A lysine, set where a loop runs into a helix, marks the binding site on this target, the pentacotripeptide-repeat region of a PRORP domain-containing protein from Aphanomyces astaci. The binder is a helical miniprotein of 92 residues. Nothing here is measured: every structure and outcome is computed.

Target sequence: MQRSLQGARRSLGARILGLPRRRPYHASPLVMSTEKIIPSLGEGVIDSLHDKSISSVKKLEMVQTYFAQVPPTPDQNDLYALSILLEEQLASRDMPSALVMVELMNTHKIPAGKRTVDLFSRMYARHLADNPTKISDGLAWYVDHRHALVPTIPVADMYVELVSRGHVSVAVSLWEVCMEDPRLTCFVPHLAAVDILVRELTRYEQLETVLALARSKYQDQLWDDAFFATSVMEGFSDRREHHEVLKVHEKLTARNIVVDSRRYQVLVRKAQVYMEHRTGTSTLAPW

Starting binder: SFEERKKEFFEDNIEAAEYSYDFLKKSFKYFKDKGKAPEEILEEIEELKELIDESKKLLASKDYSKLLEVLRKIQELKEKLFDLFDELAEES

Predicted structure:
């Protein structure tokens, strides 16, 4: 259930900025003594980070040693070397190392570039798709570390990965979790990403699941999307439930939603012809 | 070259900040539509935009030390804004 994400929960809003996000800080004032702290990784460590003969594990140990120093202040060369290491870990699918790197970046408020965040988002979505029973834990982890990343939860990427791998029920559960958890709801892009879920379900011929969404607790959020409505109509048409196709058509018309796709028009026409045959006008279409 | 790598690295970080700004604007609209969008949040989102504009000027003048300082301020402001939106979401 969504409660595993509550590991990032803050105490109830005593202050807007006093939120209970538990961030590891060096609590001792003595670590705030600046100017005696070596501010960089050093050329030896940077050279080692770029050396392809050194294992990713060894490189991670060097970075961990650096961050164990009294608060590191990496310069632009250090940040570049760290970004290269993270991208190398992601490219080799070494997610345990990549997650440690992101945790370090999160703790030390180290910014990540757009390319790095996009790559991480895609690889994290794959990582969760490989372990679909742990989706809730994975979302909790992502929420706890999102400020090191662009604020985007990779929900759209997760829908793509889950549906393409046949984890359709997990993808629907992910949608429901996002609709039920207030902290995930404030990430408006994941609400817009539901059209991606519907497109992937339709692409992989999971129209029964699209019909299930149309009966779900959160269906009212979906009907403004013409692609969703058309996919529902296709699902009904495949079941030969043409009266339901026309009910969806009437719903869109009542809401002043004009759909000018050929897919939609064919579905409506097919349903209208079928219903004309059933109303005692079967002689009108001798074909 | 080394100078091209620095420029590309910082351009990439500024692009990430712009993406965050666009995301936070959409989140503000979401809460505004629910009648729960305090004006103070919009002011802080616009401060984020000012920091991004400053970072672009610093990149153009190649003041990488100050640019790095501004990027850190952007991270701090992002965290503050995420915390504010989480608080608003919990009050919903």

Mutations are always in the binder, and the residues they contact are the target's.

Problem. A variant changes Arg5 to Trp, Lys6 to Ile, Leu68 to Arg and Lys80 to Val. Arg5 rests on target Tyr80 and Leu68 on Asp75 and Leu79; Lys6 grazes Gln76, and Lys80 lacks a partner. How does it compare with the start?

Solution. Predicted binding is sharply reduced, with no reliable pose. Placing a charge against the target's hydrophobic Leu79 may contribute.

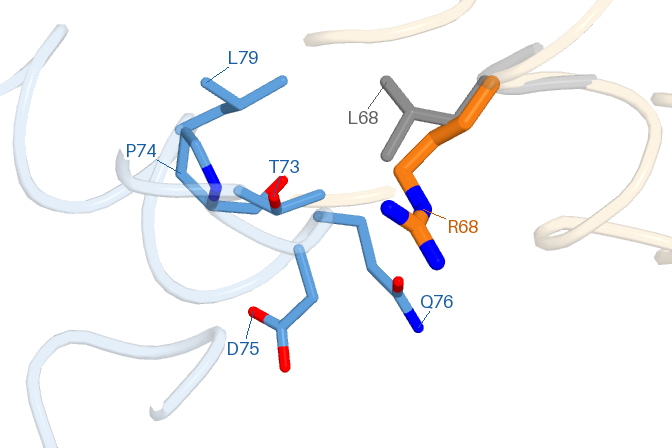
Leu68 to Arg, overlaid on the earlier pose near target Asp75 and Leu79, with the old side chain gray, the new one orange and target residues blue. In every panel, a dashed line is a polar contact in that particular model; the discussion ignores those that don't recur across predictions.

Problem. Consider Arg5 to Gln, Asp12 to Ala, Tyr19 to Asn and Phe82 to Tyr. Besides Arg5 on target Tyr80, Asp12 hydrogen-bonds to the backbone of Lys114 and Arg115, Tyr19 to Thr152, and Phe82 lies against Arg146, Pro151 and Phe187. What happens?

Solution. The calculation strongly disfavors this variant and cannot place it dependably. Four contact residues change together, so none takes the blame alone.

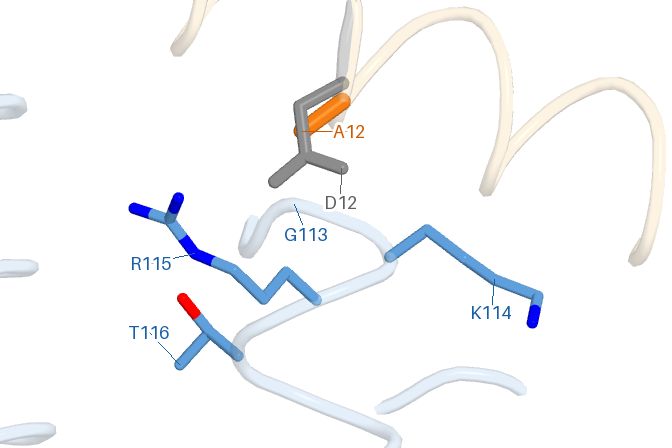
Asp12 to Ala, overlaid on the earlier pose beside target Lys114 and Arg115.

Problem. What follows from Lys6 to His, Lys80 to Met, Phe82 to Glu and Leu84 to Phe? Only Phe82, on the target's Pro151 patch, makes substantial contact.

Solution. Predicted affinity decreases steeply, and the pose is uncertain. A carboxylate probably substitutes poorly for a ring on this partly nonpolar surface.

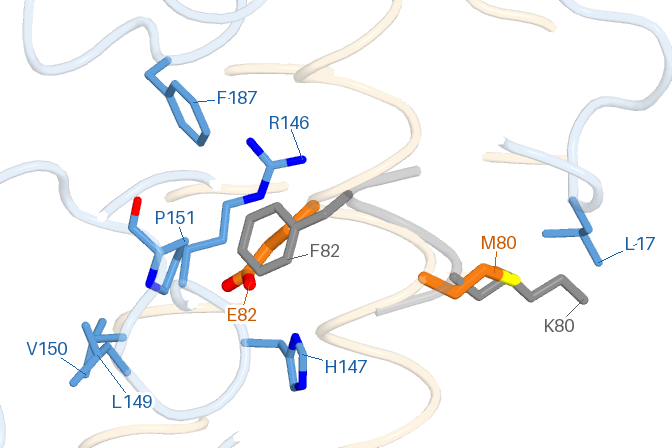
Phe82 to Glu and Lys80 to Met, overlaid on the earlier pose, with target Arg146, Pro151 and Phe187.

Problem. Ala16 sits against target Gly113 and Lys114, while Tyr64 brushes Gln76. What do Ala16 to Ser and Tyr64 to Gln do?

Solution. They are predicted to diminish binding greatly. Gln64 hydrogen-bonds to target Gln76, but Ser16 loses Gly113, and the shifted binder gives up hydrogen bonds to the Lys114 and Cys186 backbones. The snug spot beside Gly113 may not accommodate a hydroxyl.

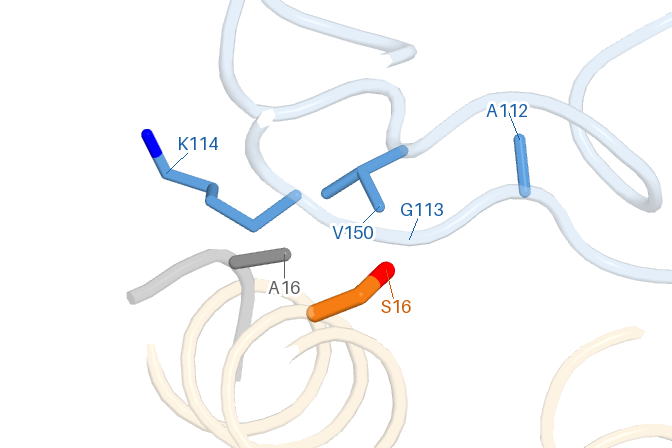
Ala16 to Ser beside target Gly113 and Lys114.

Problem. Lys78 skims target His147 and Leu149, and Glu90 forms a salt bridge with Arg9. How do Lys78 to Ser and Glu90 to Lys fare?

Solution. The variant is expected to be a much weaker binder, without a trustworthy pose. The charge reversal could turn attraction to target Arg9 into repulsion, and serine may weaken the helix.

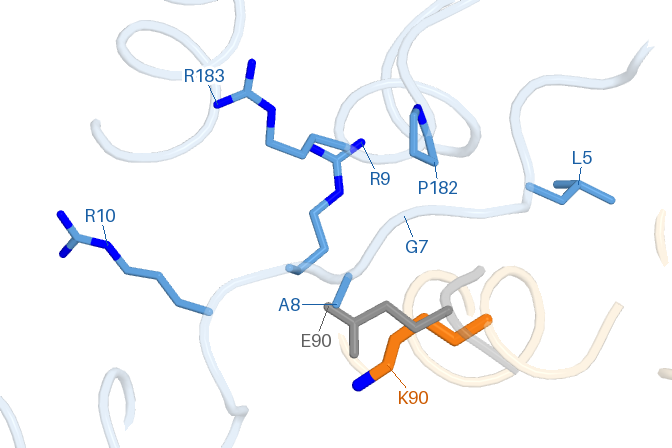
Glu90 to Lys near target Arg9, Arg10 and Arg183.

Problem. Take Glu15 to Leu, Tyr19 to Ile, Phe82 to Asp and Asp83 to Glu. Glu15 and Tyr19 touch target Lys114, Phe82 covers Pro151, and Asp83 has no lasting contact. What is the effect?

Solution. Predicted binding is heavily reduced, and no convincing complex emerges. An acid at position 82 is again a suspect, though not isolated.

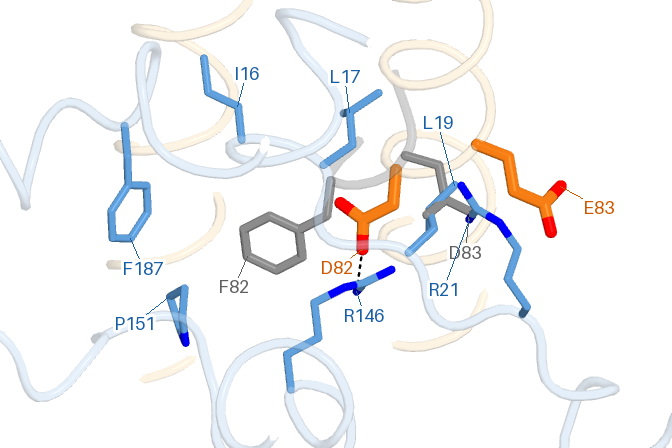
Phe82 to Asp and Asp83 to Glu near target Arg146, Pro151 and Phe187.

Problem. Phe23 nestles against target Pro151, Phe187 and Pro189, whereas Lys78 hardly reaches His147. What about Phe23 to Arg with Lys78 to Thr?

Solution. This pair is strongly disfavored by the calculation, leaving the pose unresolved. Those nonpolar rings likely suit an aromatic partner better than a charged one.

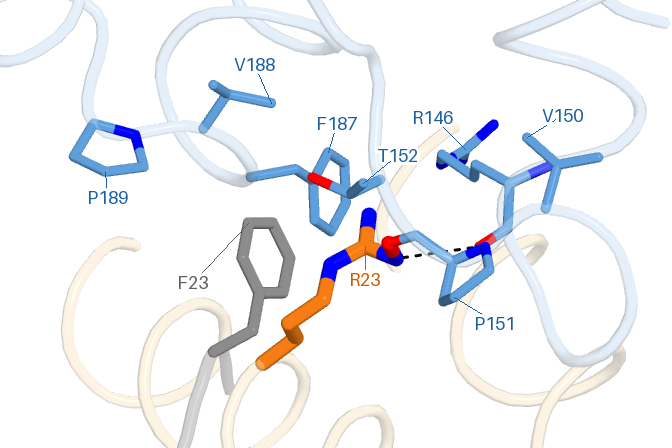
Phe23 to Arg near target Pro151, Phe187 and Pro189.

Problem. Lys6 grazes target Gln76, and Tyr19 touches Lys114 and hydrogen-bonds to Thr152. What comes of Lys6 to Met and Tyr19 to Ala?

Solution. Together they are predicted to boost binding, and this becomes the best design so far. The pose shifts, with Met6 against target Gln76 and Tyr80 and Ala19 still on Lys114. Methionine's nonpolar packing, the room freed by alanine, or both may be responsible.

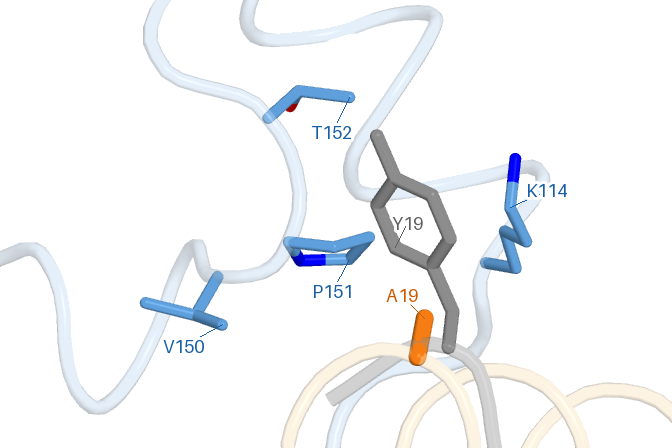
Tyr19 to Ala near target Lys114 and Thr152.

Problem. Glu39 has no target partner, and Tyr64 now leans on Gln76. Do Glu39 to Pro and Tyr64 to Phe matter?

Solution. Predicted binding is essentially unchanged, so neither is kept. Pro39 stays off the interface and Phe64 scarcely meets target Gln76, suggesting that this contact adds little.

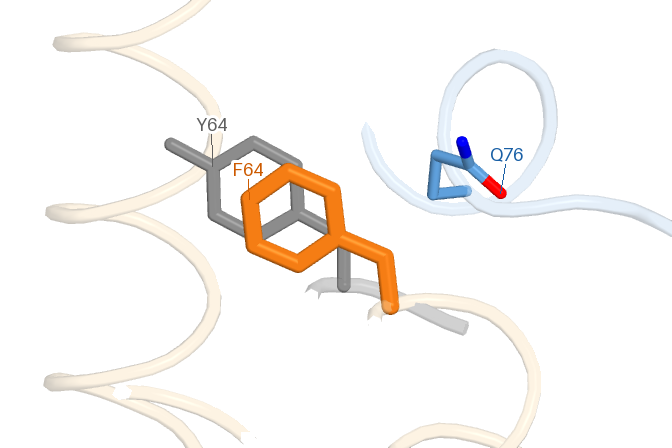
Tyr64 to Phe beside target Gln76.

Problem. Now try Asp12 to Ala, Asn13 to Asp, Glu15 to Ala and Ala89 to Met. Asp12 and Glu15 engage target Lys114, Asn13 skirts Pro111 through Gly113, and Ala89 touches Pro182 and Arg183. What results?

Solution. Predicted affinity decreases markedly, with no credible pose. As in the earlier Ala12 variant, losing a polar side chain beside the target backbone may hurt, but other causes remain possible.

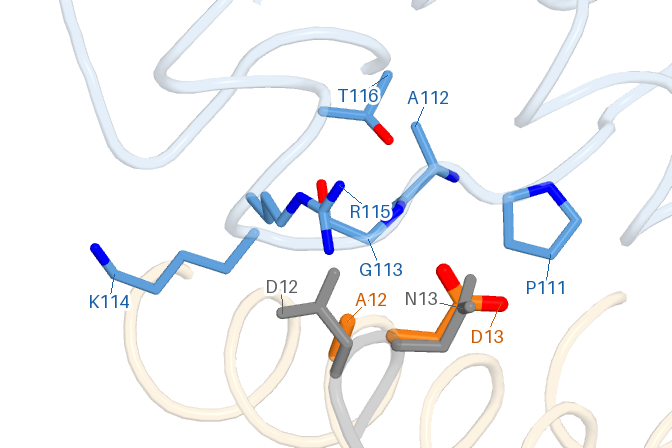
Asp12 to Ala and Asn13 to Asp, overlaid on the earlier pose along target Pro111 through Thr116.

Problem. Phe2 contacts target Asn77, and Phe23 contacts Phe187. How do Phe2 to Pro and Phe23 to Tyr perform?

Solution. The calculation shows no real preference, and the best design so far stands. Pro2 leaves the target, while Tyr23 meets Val150, Phe187 and Pro189, apparently preserving the aromatic packing.

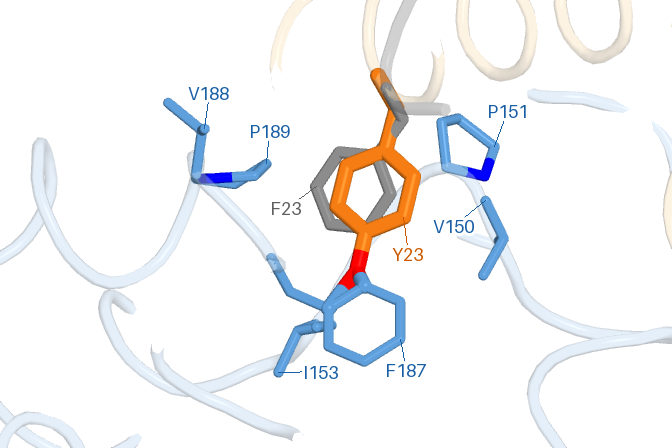
Phe23 to Tyr near target Val150, Phe187 and Pro189.

Problem. Weigh Arg5 to Trp, Ala19 to Ile, Tyr30 to Phe and Ser92 to Pro. Arg5 touches target Tyr80, Ala19 Lys114, and Tyr30 Thr185 and Cys186; Ser92 is free. What changes?

Solution. A far weaker binder is expected. Trp5 gains target Leu79 and a hydrogen bond to Ser83, and Ile19 moves to Phe187. However, Phe30 detaches, binder Met6 and Phe9 lose Tyr80, and Phe10 loses Gln76. The added bulk plausibly displaces the first helix.

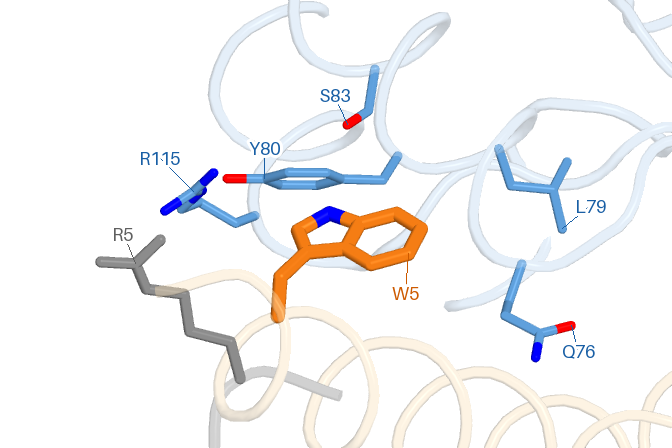
Arg5 to Trp near target Leu79, Tyr80 and Ser83, with the old binder overlaid on the new pose.

Problem. Phe2 to Pro and Phe23 to Tyr return, joined by Asn13 to Ile and Ala89 to Thr. The phenylalanines touch target Asn77 and Phe187, Asn13 grazes the Pro111 loop, and Ala89 meets Pro182 and Arg183. What is the outcome?

Solution. Predicted binding is improved, and all four are carried forward. In a shifted pose, Ile13 lies on target Pro111 and Gly113, Tyr23 hydrogen-bonds to Arg146, and Thr89 retains alanine's partners. Since the returning pair is neutral alone, the gain probably needs Ile13 or Thr89, with isoleucine's nonpolar packing the more visible explanation.

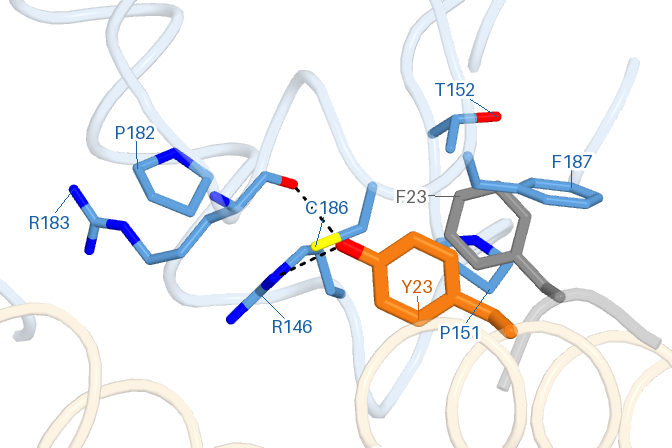
Phe23 to Tyr near target Arg146, Pro151, Thr152 and Phe187.

Problem. Asp12 and Glu15 engage target Lys114, Tyr30 touches Pro182 and Cys186, and Leu71 touches Pro111. What do Asp12 to Ser, Glu15 to Leu, Tyr30 to Trp and Leu71 to Ile bring?

Solution. Predicted affinity holds roughly steady, and none is adopted. Ser12 keeps the hydrogen bonds to the target backbone and Leu15 stays on Lys114, so neither negative charge seems essential. Trp30 retains only Pro182, and Ile71 loosens from Pro111.

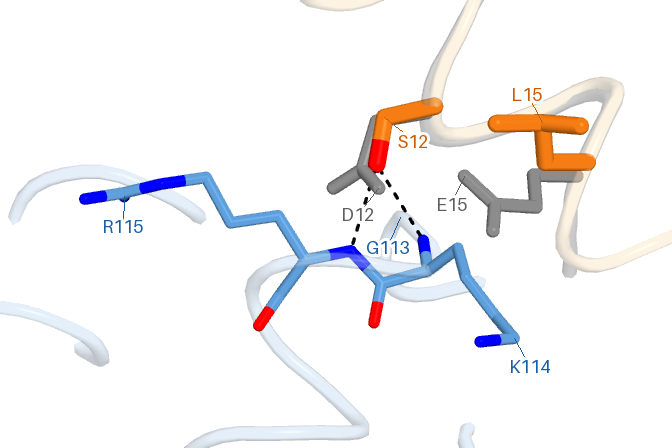
Asp12 to Ser and Glu15 to Leu beside target Lys114 and Arg115, with the old binder overlaid on the new pose.

The best design overall carries Pro2, Met6, Ile13, Ala19, Tyr23 and Thr89. It has a confidently modelled interface and is predicted to bind far better than the start.

Final binder: SPEERMKEFFEDIIEAAEASYDYLKKSFKYFKDKGKAPEEILEEIEELKELIDESKKLLASKDYSKLLEVLRKIQELKEKLFDLFDELTEES

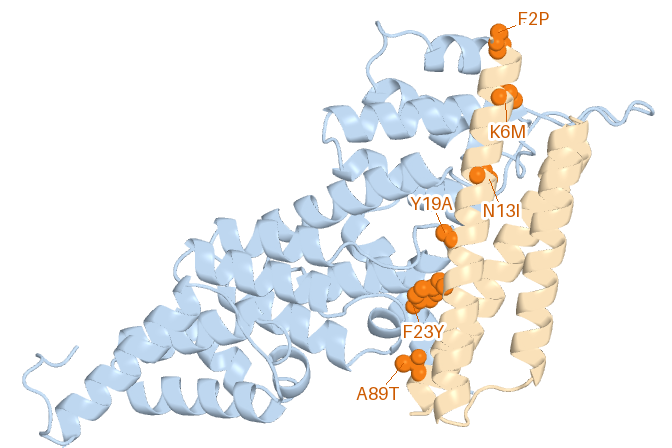
The final complex, with the target pale blue, the binder pale orange and side chains that differ from the start as orange spheres.

The predictions favor nonpolar side chains at binder positions 6, 9, 10 and 68, facing the target surface around Leu79 and Tyr80, and at 13, facing Pro111. Beside target Lys114, they favor Asp or Ser at 12 to hydrogen-bond to the backbone, with small alanines at 16 and 19. Aromatic rings at binder positions 23 and 82 cover the Pro151 patch, while binder Glu79 and Asp86, never varied, form salt bridges with target Lys109 and Arg146. Judging from combined mutations only, the predictions argue against charges at binder positions 23, 68 and 82, tryptophan at 5, alanine at 12, serine at 16, isoleucine at 19 and lysine at 90.